# A minibinder against an MmyB-like ligand binding domain

The binder covers a surface where a helix near the target's N-terminus lies beside a β-sheet with an exposed edge. The target is the ligand binding domain-containing protein of an MmyB-like transcription regulator from Paenibacillus. Our 65-residue minibinder lays its first helix across this surface and pairs its first strand with the sheet's edge.

Target sequence: MMSPTLQRILDYLCPCPAFIADRRCNIIGWNKAASAVTSSIGPIGSEERNIVWLSFMRQEMRELVVNWEDFAKDFLTIFRNYYGQYSGDPWYADFTELCGRVSPQFSQLWQHGDLPTTAPVTVRELNHPEAGNMRFEITSFQVYAHADLRCCVYTPLPESETESKMRWLMKDIS

Starting binder: SRSRTLLIIMRAALKAARRSGDGDDTIKVVFFHNPNSAVVFDIPPSEDDDEDLERFIDESMSRSF

In silico complex, binder last:
Amino acid sequence: MMSPTLQRILDYLCPCPAFIADRRCNIIGWNKAASAVTSSIGPIGSEERNIVWLSFMRQEMRELVVNWEDFAKDFLTIFRNYYGQYSGDPWYADFTELCGRVSPQFSQLWQHGDLPTTAPVTVRELNHPEAGNMRFEITSFQVYAHADLRCCVYTPLPESETESKMRWLMKDIS
Amino acid sequence: SRSRTLLIIMRAALKAARRSGDGDDTIKVVFFHNPNSAVVFDIPPSEDDDEDLERFIDESMSRSF
């Protein structure tokens, strides 16, 4: 369970979409900006709220993210690092097998590793179905108070309309 | 920009620490520019003045270079 302090950090980051993931890449916390951007990060009760799963299995994510393959490869790199670090946890092998059974694209990218196609990208572009194009700077950080938690933050590029689009998306979320 | 994002994150962390009342007194933040690099900041549990907080953030960021 998320600590109140970590949840307050997420809330104070609005209107920057932000979420916290654990070492299995499960999303354990998020702010209203993140859930306003995608229903894939949303209400309590999602059994499959995992970044790797959502990236490959939700069509919404494929349509939302410009250059989706680069996005997916970034999270596969994170997942591989945790898999290697926690190889004694049988969940990683079981999850990898499941994803490969369900998604041919996961199987392809996993078997061939991370072949460099472009330089690392610090900007994420979205084509949102209601707000249109949005561009964010990607930053992540780790909070030592709570194990191997990683917070991912998407900061609207300052000379774009992205921040106003985020505030518009958020006005109807309670 | 990267420095603007750092200020946003640090302000959120400092505000959260102030509101905890009795929670975590020190929050260490580690930034990942890519899988092989990180920048670590110690965040004080509280500051009384926004100007002092901005100075702390600026000094911490200058040490990252």

All structures here are predictions, and every outcome is computed from them, not measured. Each candidate is compared with the parent, the best design so far. Substitutions are always in the binder.

## The first helix and the paired strand

What happens if we change arginine 2 to threonine, alanine 12 to methionine and phenylalanine 32 to leucine? Arg2 forms a salt bridge with the target's Glu137, Ala12 rests on its Tyr12 and Leu13, and Phe32 pairs backbones with its Ser140 while contacting Phe141, Gln142 and Arg150. The candidate underperforms in silico. No reliable binding arrangement emerges, so we cannot tell which substitution is responsible.

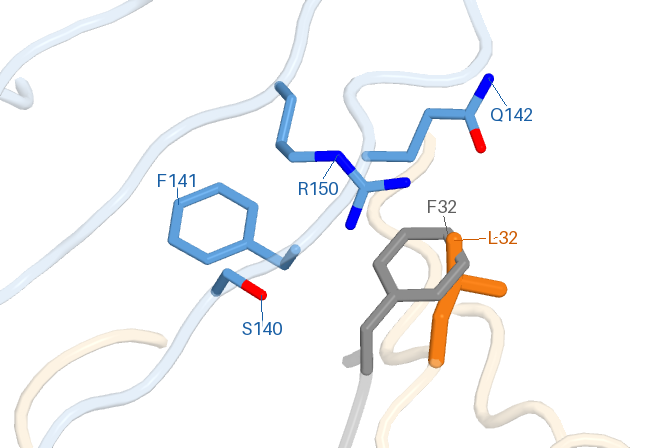
Phenylalanine 32 to leucine near the target's Ser140, Phe141, Gln142 and Arg150, with the old side chain gray, the new one orange and target residues blue. Here and below, any dashes link polar atoms that lie close in one sampled model; some don't hold up in repeat predictions, and the text doesn't count them.

How about lysine 15 to methionine, alanine 16 to methionine and valine 30 to isoleucine? Lys15 lies on the target's Tyr12, Ala16 meets its Arg8, Ile9 and Tyr12, and Val30 pairs with its Gln142 and touches Tyr144. The set is predicted to be damaging, and the binder's placement becomes uncertain. Crowding between the helices is one possible cause.

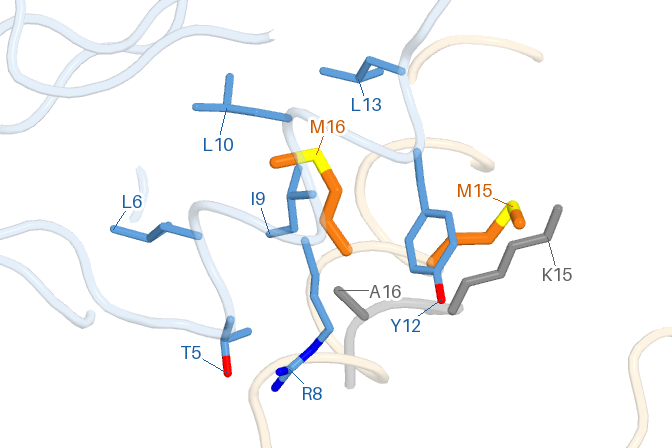
Alanine 16 and lysine 15 to methionine, overlaid on the parent's pose near the target's Arg8, Ile9 and Tyr12.

Can we change isoleucine 9 to aspartate? This helix residue sits against the target's Thr139, Phe141 and Val153. The candidate underperforms in silico, with no dependable model of the complex. Burying a charge in this largely nonpolar patch probably costs water contacts that nothing replaces.

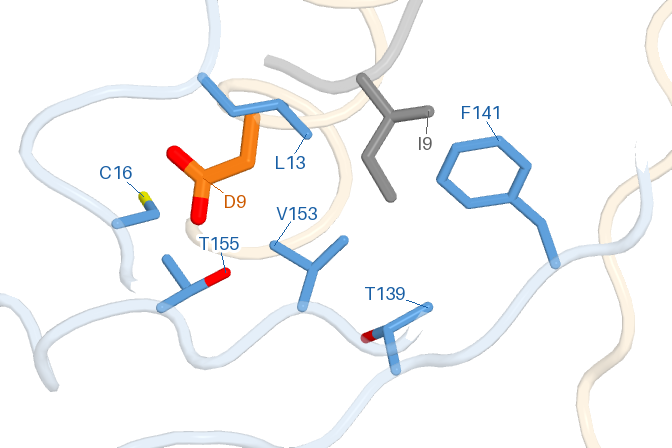
Isoleucine 9 to aspartate, overlaid on the parent's pose near the target's Thr139, Phe141 and Val153.

## Along the first helix

What do threonine 5 to asparagine, arginine 19 to aspartate and histidine 33 to threonine do together? The binder's Thr5 hydrogen-bonds to the target's Glu137 and Thr155 and touches Thr139. Arg19 leans on the target's Arg8, while His33, in the strand, has no steady partner.

The combination is predicted to be advantageous and becomes the parent. Asn5 keeps the bond to Glu137 and rests on Thr155, Asp19 hydrogen-bonds to the target's Tyr12, and Thr33 grazes its Pro120, although Arg2 loses its salt bridge. Removing a positive charge beside Arg8 may help, but no substitution can be credited alone.

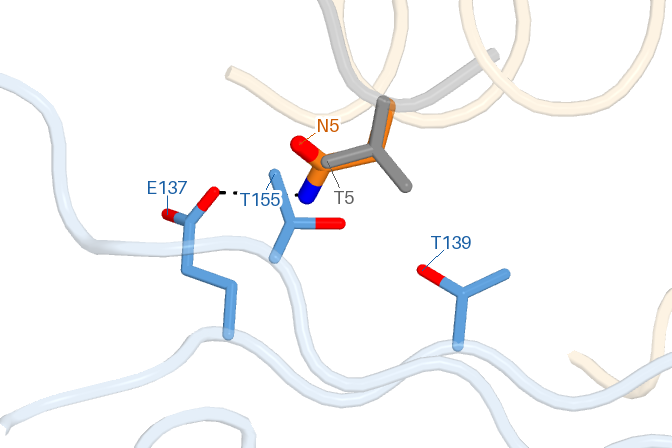
Threonine 5 to asparagine beside the target's Glu137, Thr139 and Thr155.

And alanine 17 to tyrosine, at a helix position with no consistent target contact? This candidate outperforms the parent in silico and replaces it. Tyr17 reaches the target's Thr5 and Val143, while the binder's Ser20 gains contact with that Thr5 and Phe32 with Ser140. The ring probably fills space between the target's helix and sheet that alanine leaves empty.

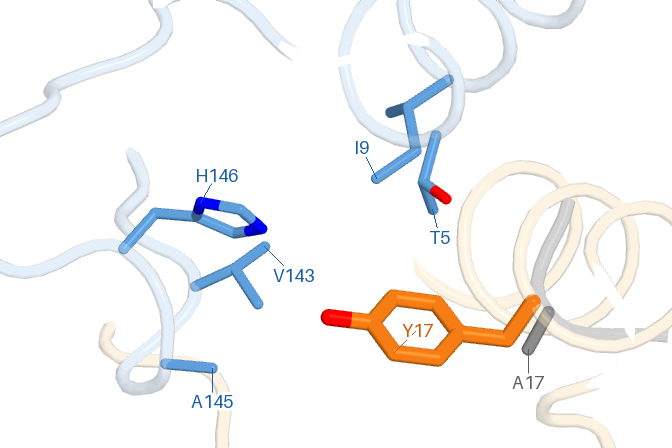
Alanine 17 to tyrosine near the target's Thr5, Ile9 and Val143.

Suppose we change alanine 12 to isoleucine, alanine 16 to threonine and asparagine 36 to leucine? Both alanines face the target's helix around Tyr12, and Asn36, in a loop, brushes its Asn81. The prediction is severely damaging, and no credible complex forms. Branched side chains may hold the helices apart, though the loop substitution could also contribute.

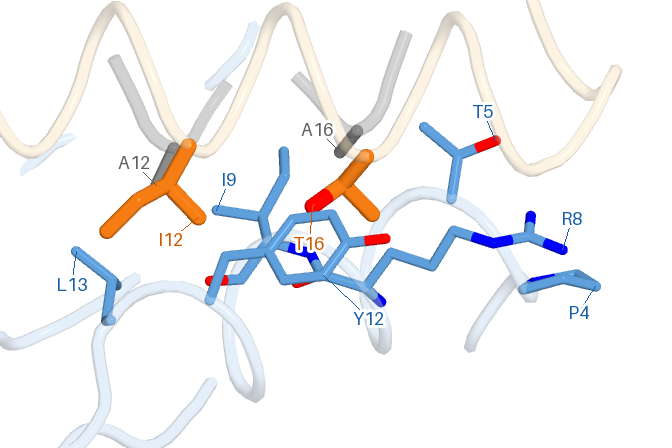
Alanine 16 to threonine and alanine 12 to isoleucine, overlaid on the parent's pose near the target's Arg8, Ile9, Tyr12 and Leu13.

## The contact face and its surroundings

Does glutamate 54 to leucine matter? Glu54 lies in the second helix, without lasting target contact. The substitution is predicted to be tolerated, and the parent stays. Leucine finds no partner either, which probably explains the unchanged result.

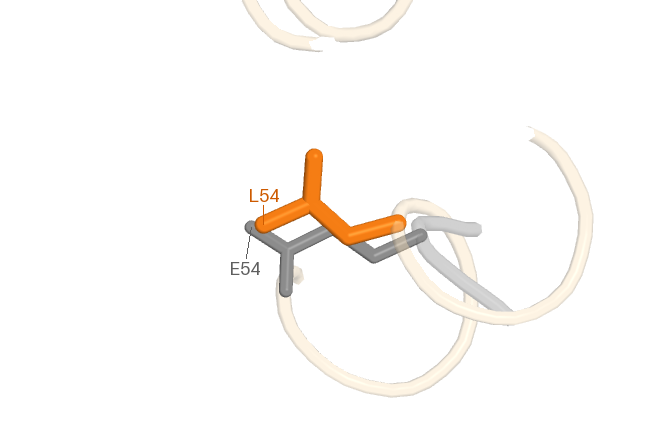
Glutamate 54 to leucine, with no target residue close enough to draw.

What of alanine 16 to valine, tyrosine 17 to histidine and phenylalanine 32 to leucine? Ala16 faces the target's helix, Tyr17 spans its Thr5 and Val143, and Phe32 lies along its sheet edge. This candidate underperforms badly in silico and cannot be placed with confidence. Three contact sites change at once, so the cause remains open.

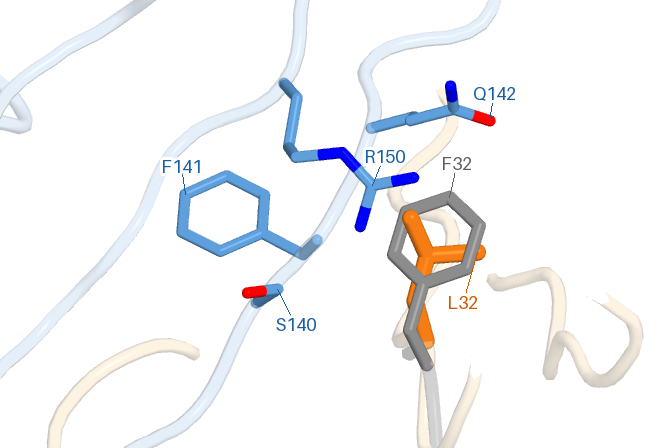
Phenylalanine 32 to leucine beside the target's Ser140, Phe141, Gln142 and Arg150.

How does the helix take arginine 4 to leucine, isoleucine 9 to leucine and tyrosine 17 to methionine? Arg4 touches the target's Pro158, Ile9 its patch around Phe141, and Tyr17 its Thr5 and Val143. The trio is predicted to be highly damaging, leaving the docking unresolved. All three replacements are hydrophobic, which suggests that nonpolar character is insufficient without a suitable shape.

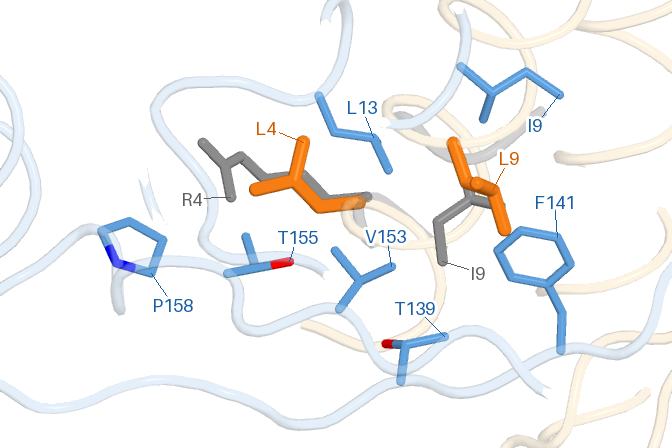
Isoleucine 9 and arginine 4 to leucine near the target's Thr139, Phe141, Val153 and Pro158.

What follows from alanine 13 to valine? In the parent, Ala13 only just reaches the target's Ile9. The candidate outperforms in silico and is carried forward. Val13 sits against both Ile9 and Phe141 of the target, so its two extra carbons likely fill a small hydrophobic gap.

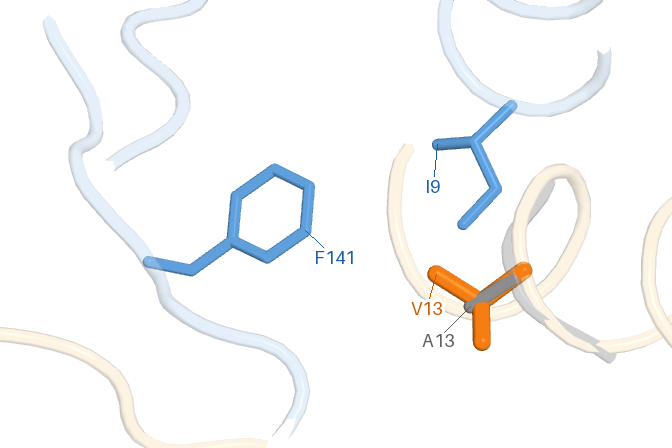
Alanine 13 to valine beside the target's Ile9 and Phe141.

Now, what about alanine 16 to valine, serine 20 to glutamine and valine 29 to leucine? Ala16 lies against the target's helix, Ser20 hydrogen-bonds to its Thr5 and Arg8, and Val29, in the strand, touches its Phe141. The candidate falls far below the parent in silico, with no trustworthy pose. Every candidate that enlarges Ala16 has underperformed, hinting at tight space there, although other substitutions always accompany it.

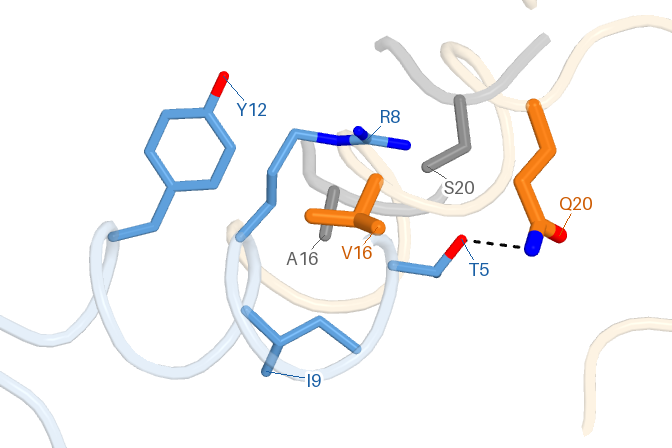
Alanine 16 to valine and serine 20 to glutamine near the target's Thr5, Arg8, Ile9 and Tyr12.

Would alanine 38 to serine register? This second-strand position makes no regular contact with the target. The change is predicted to be tolerated, without displacing the parent. The added hydroxyl gains no target partner and presumably has little influence.

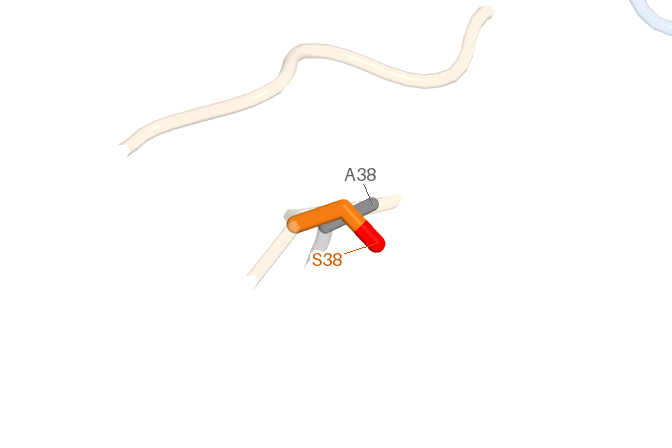
Alanine 38 to serine, with no target residue within drawing distance.

What should we expect from asparagine 34 to alanine, proline 45 to methionine and aspartate 58 to arginine? They lie in the first strand, a loop and the second helix, and none steadily touches the target. Together they are predicted to be advantageous, giving a new parent. The replacements make no steady contacts either, though the binder's Asp22 gains a hydrogen bond to the target's Thr5. An indirect effect on the fold is possible, but the contacts offer no clear explanation.

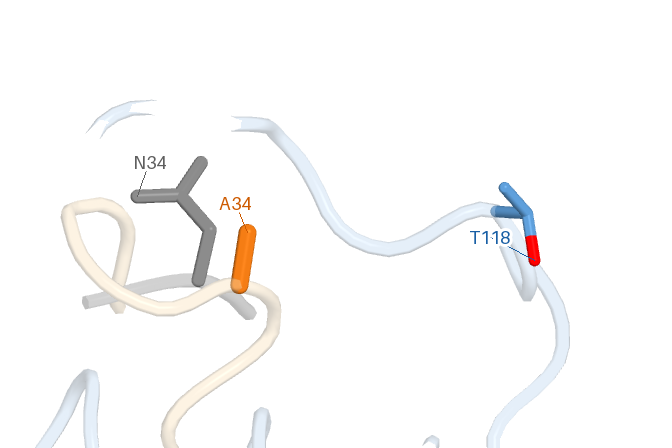
Asparagine 34 to alanine near the target's Thr118.

## The sheet edge and the helix tip

Consider phenylalanine 32 to isoleucine: what does it do? Phe32 bonds through its backbone to the target's Ser140 and contacts Ser140, Phe141, Gln142 and Arg150. The substitution is predicted to be tolerated, and the parent is retained. Ile32 keeps all of this except the Phe141 contact, probably because isoleucine suits a strand. The ring thus appears dispensable, so its loss alone may not explain the two candidates carrying leucine here.

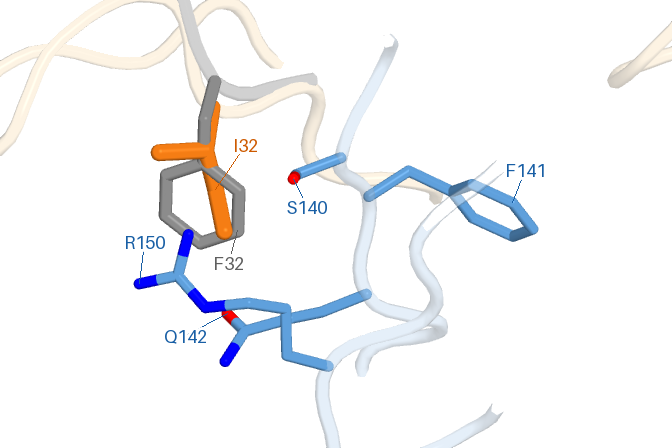
Phenylalanine 32 to isoleucine beside the target's Ser140, Phe141, Gln142 and Arg150.

What happens with valine 29 to proline? Val29 rests on the target's Phe141, between binder residues that pair with the sheet. The candidate underperforms by a wide margin in silico. Pro29 loses Phe141 and merely skims Gln142. With a constrained backbone and no amide hydrogen, proline likely distorts the strand.

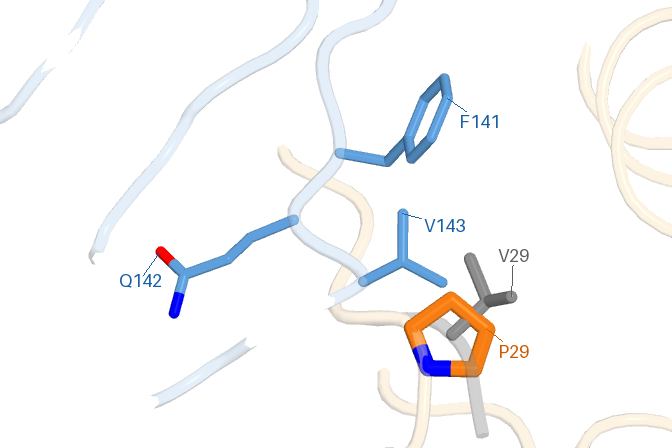
Valine 29 to proline near the target's Phe141, Gln142 and Val143.

How does serine 20 to alanine compare? At the helix tip, Ser20 hydrogen-bonds to the target's Thr5 and Arg8. The candidate performs on a par with the parent in silico and is not adopted. Ala20 only brushes those residues, and Asp22 also loses its bond to Thr5. Such peripheral bonds may add little because water competes for them.

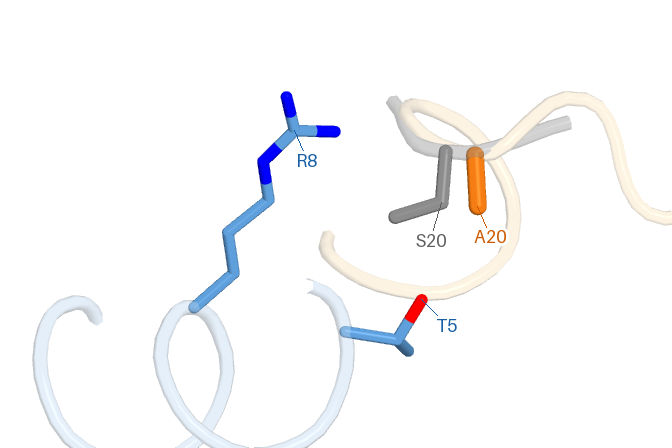
Serine 20 to alanine beside the target's Thr5 and Arg8.

Is lysine 28 to isoleucine consequential? Lys28 lies against the target's Tyr144 and shares a backbone hydrogen bond with it. The substitution is predicted to be tolerated, leaving the parent in place. Ile28 preserves both interactions, suggesting that the charge is unimportant.

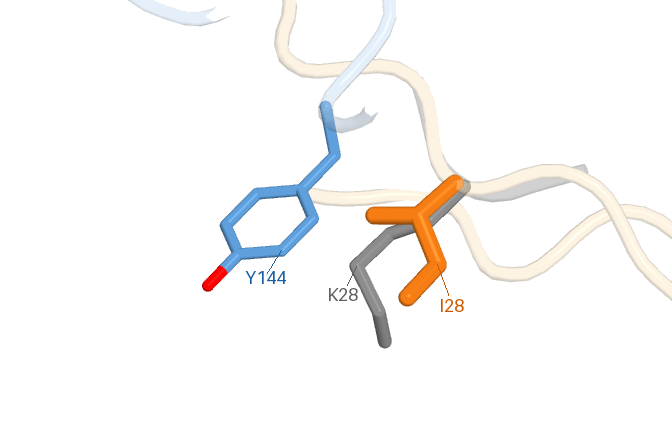
Lysine 28 to isoleucine beside the target's Tyr144.

Where does phenylalanine 31 to lysine lead? This strand residue covers the target's Thr139 and Phe141. The substitution is predicted to be damaging. Lys31 retains only Thr139, while Val13 loses the target's Phe141 and Arg4 its Pro158. The ring probably supports a hydrophobic cluster that a flexible, charged chain cannot hold together.

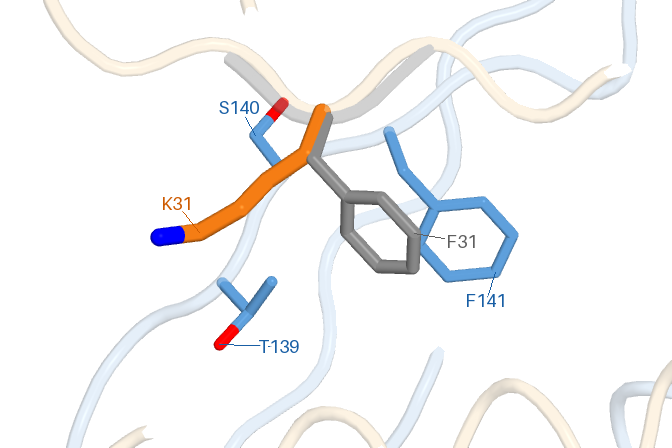
Phenylalanine 31 to lysine near the target's Thr139, Ser140 and Phe141.

## The whole interface

The best design carries Asn5, Val13, Tyr17, Asp19, Thr33, Ala34, Met45 and Arg58. It far outperforms the starting binder in silico, and its interface is predicted with confidence.

Final binder: SRSRNLLIIMRAVLKAYRDSGDGDDTIKVVFFTAPNSAVVFDIPMSEDDDEDLERFIRESMSRSF

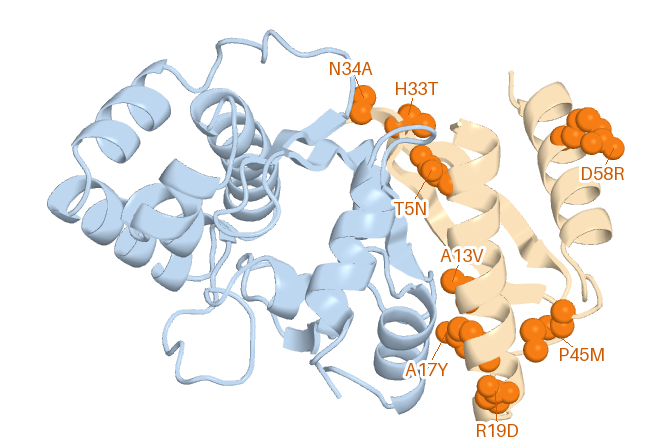
The final complex, with the target pale blue, the binder pale orange and side chains that differ from the start as orange spheres.

So what does this target want? The predictions favor a nonpolar cluster around its Phe141, supplied by the binder's Ile9, Val13, Val29 and Phe31, with a tyrosine at 17 reaching the target's Thr5 and Val143. They favor a regular strand whose positions 28, 30 and 32 pair backbones with the target's Tyr144, Gln142 and Ser140; isoleucine serves equally well at 28 or 32.

Less certainly, since the evidence comes from combined substitutions, they favor alanines at binder positions 12 and 16, a polar residue at 5 bonding to the target's Glu137, and aspartate at 19 near its Arg8 and Tyr12. They disfavor charge at 9 or 31, proline at 29 and, probably, extra bulk where the two helices meet.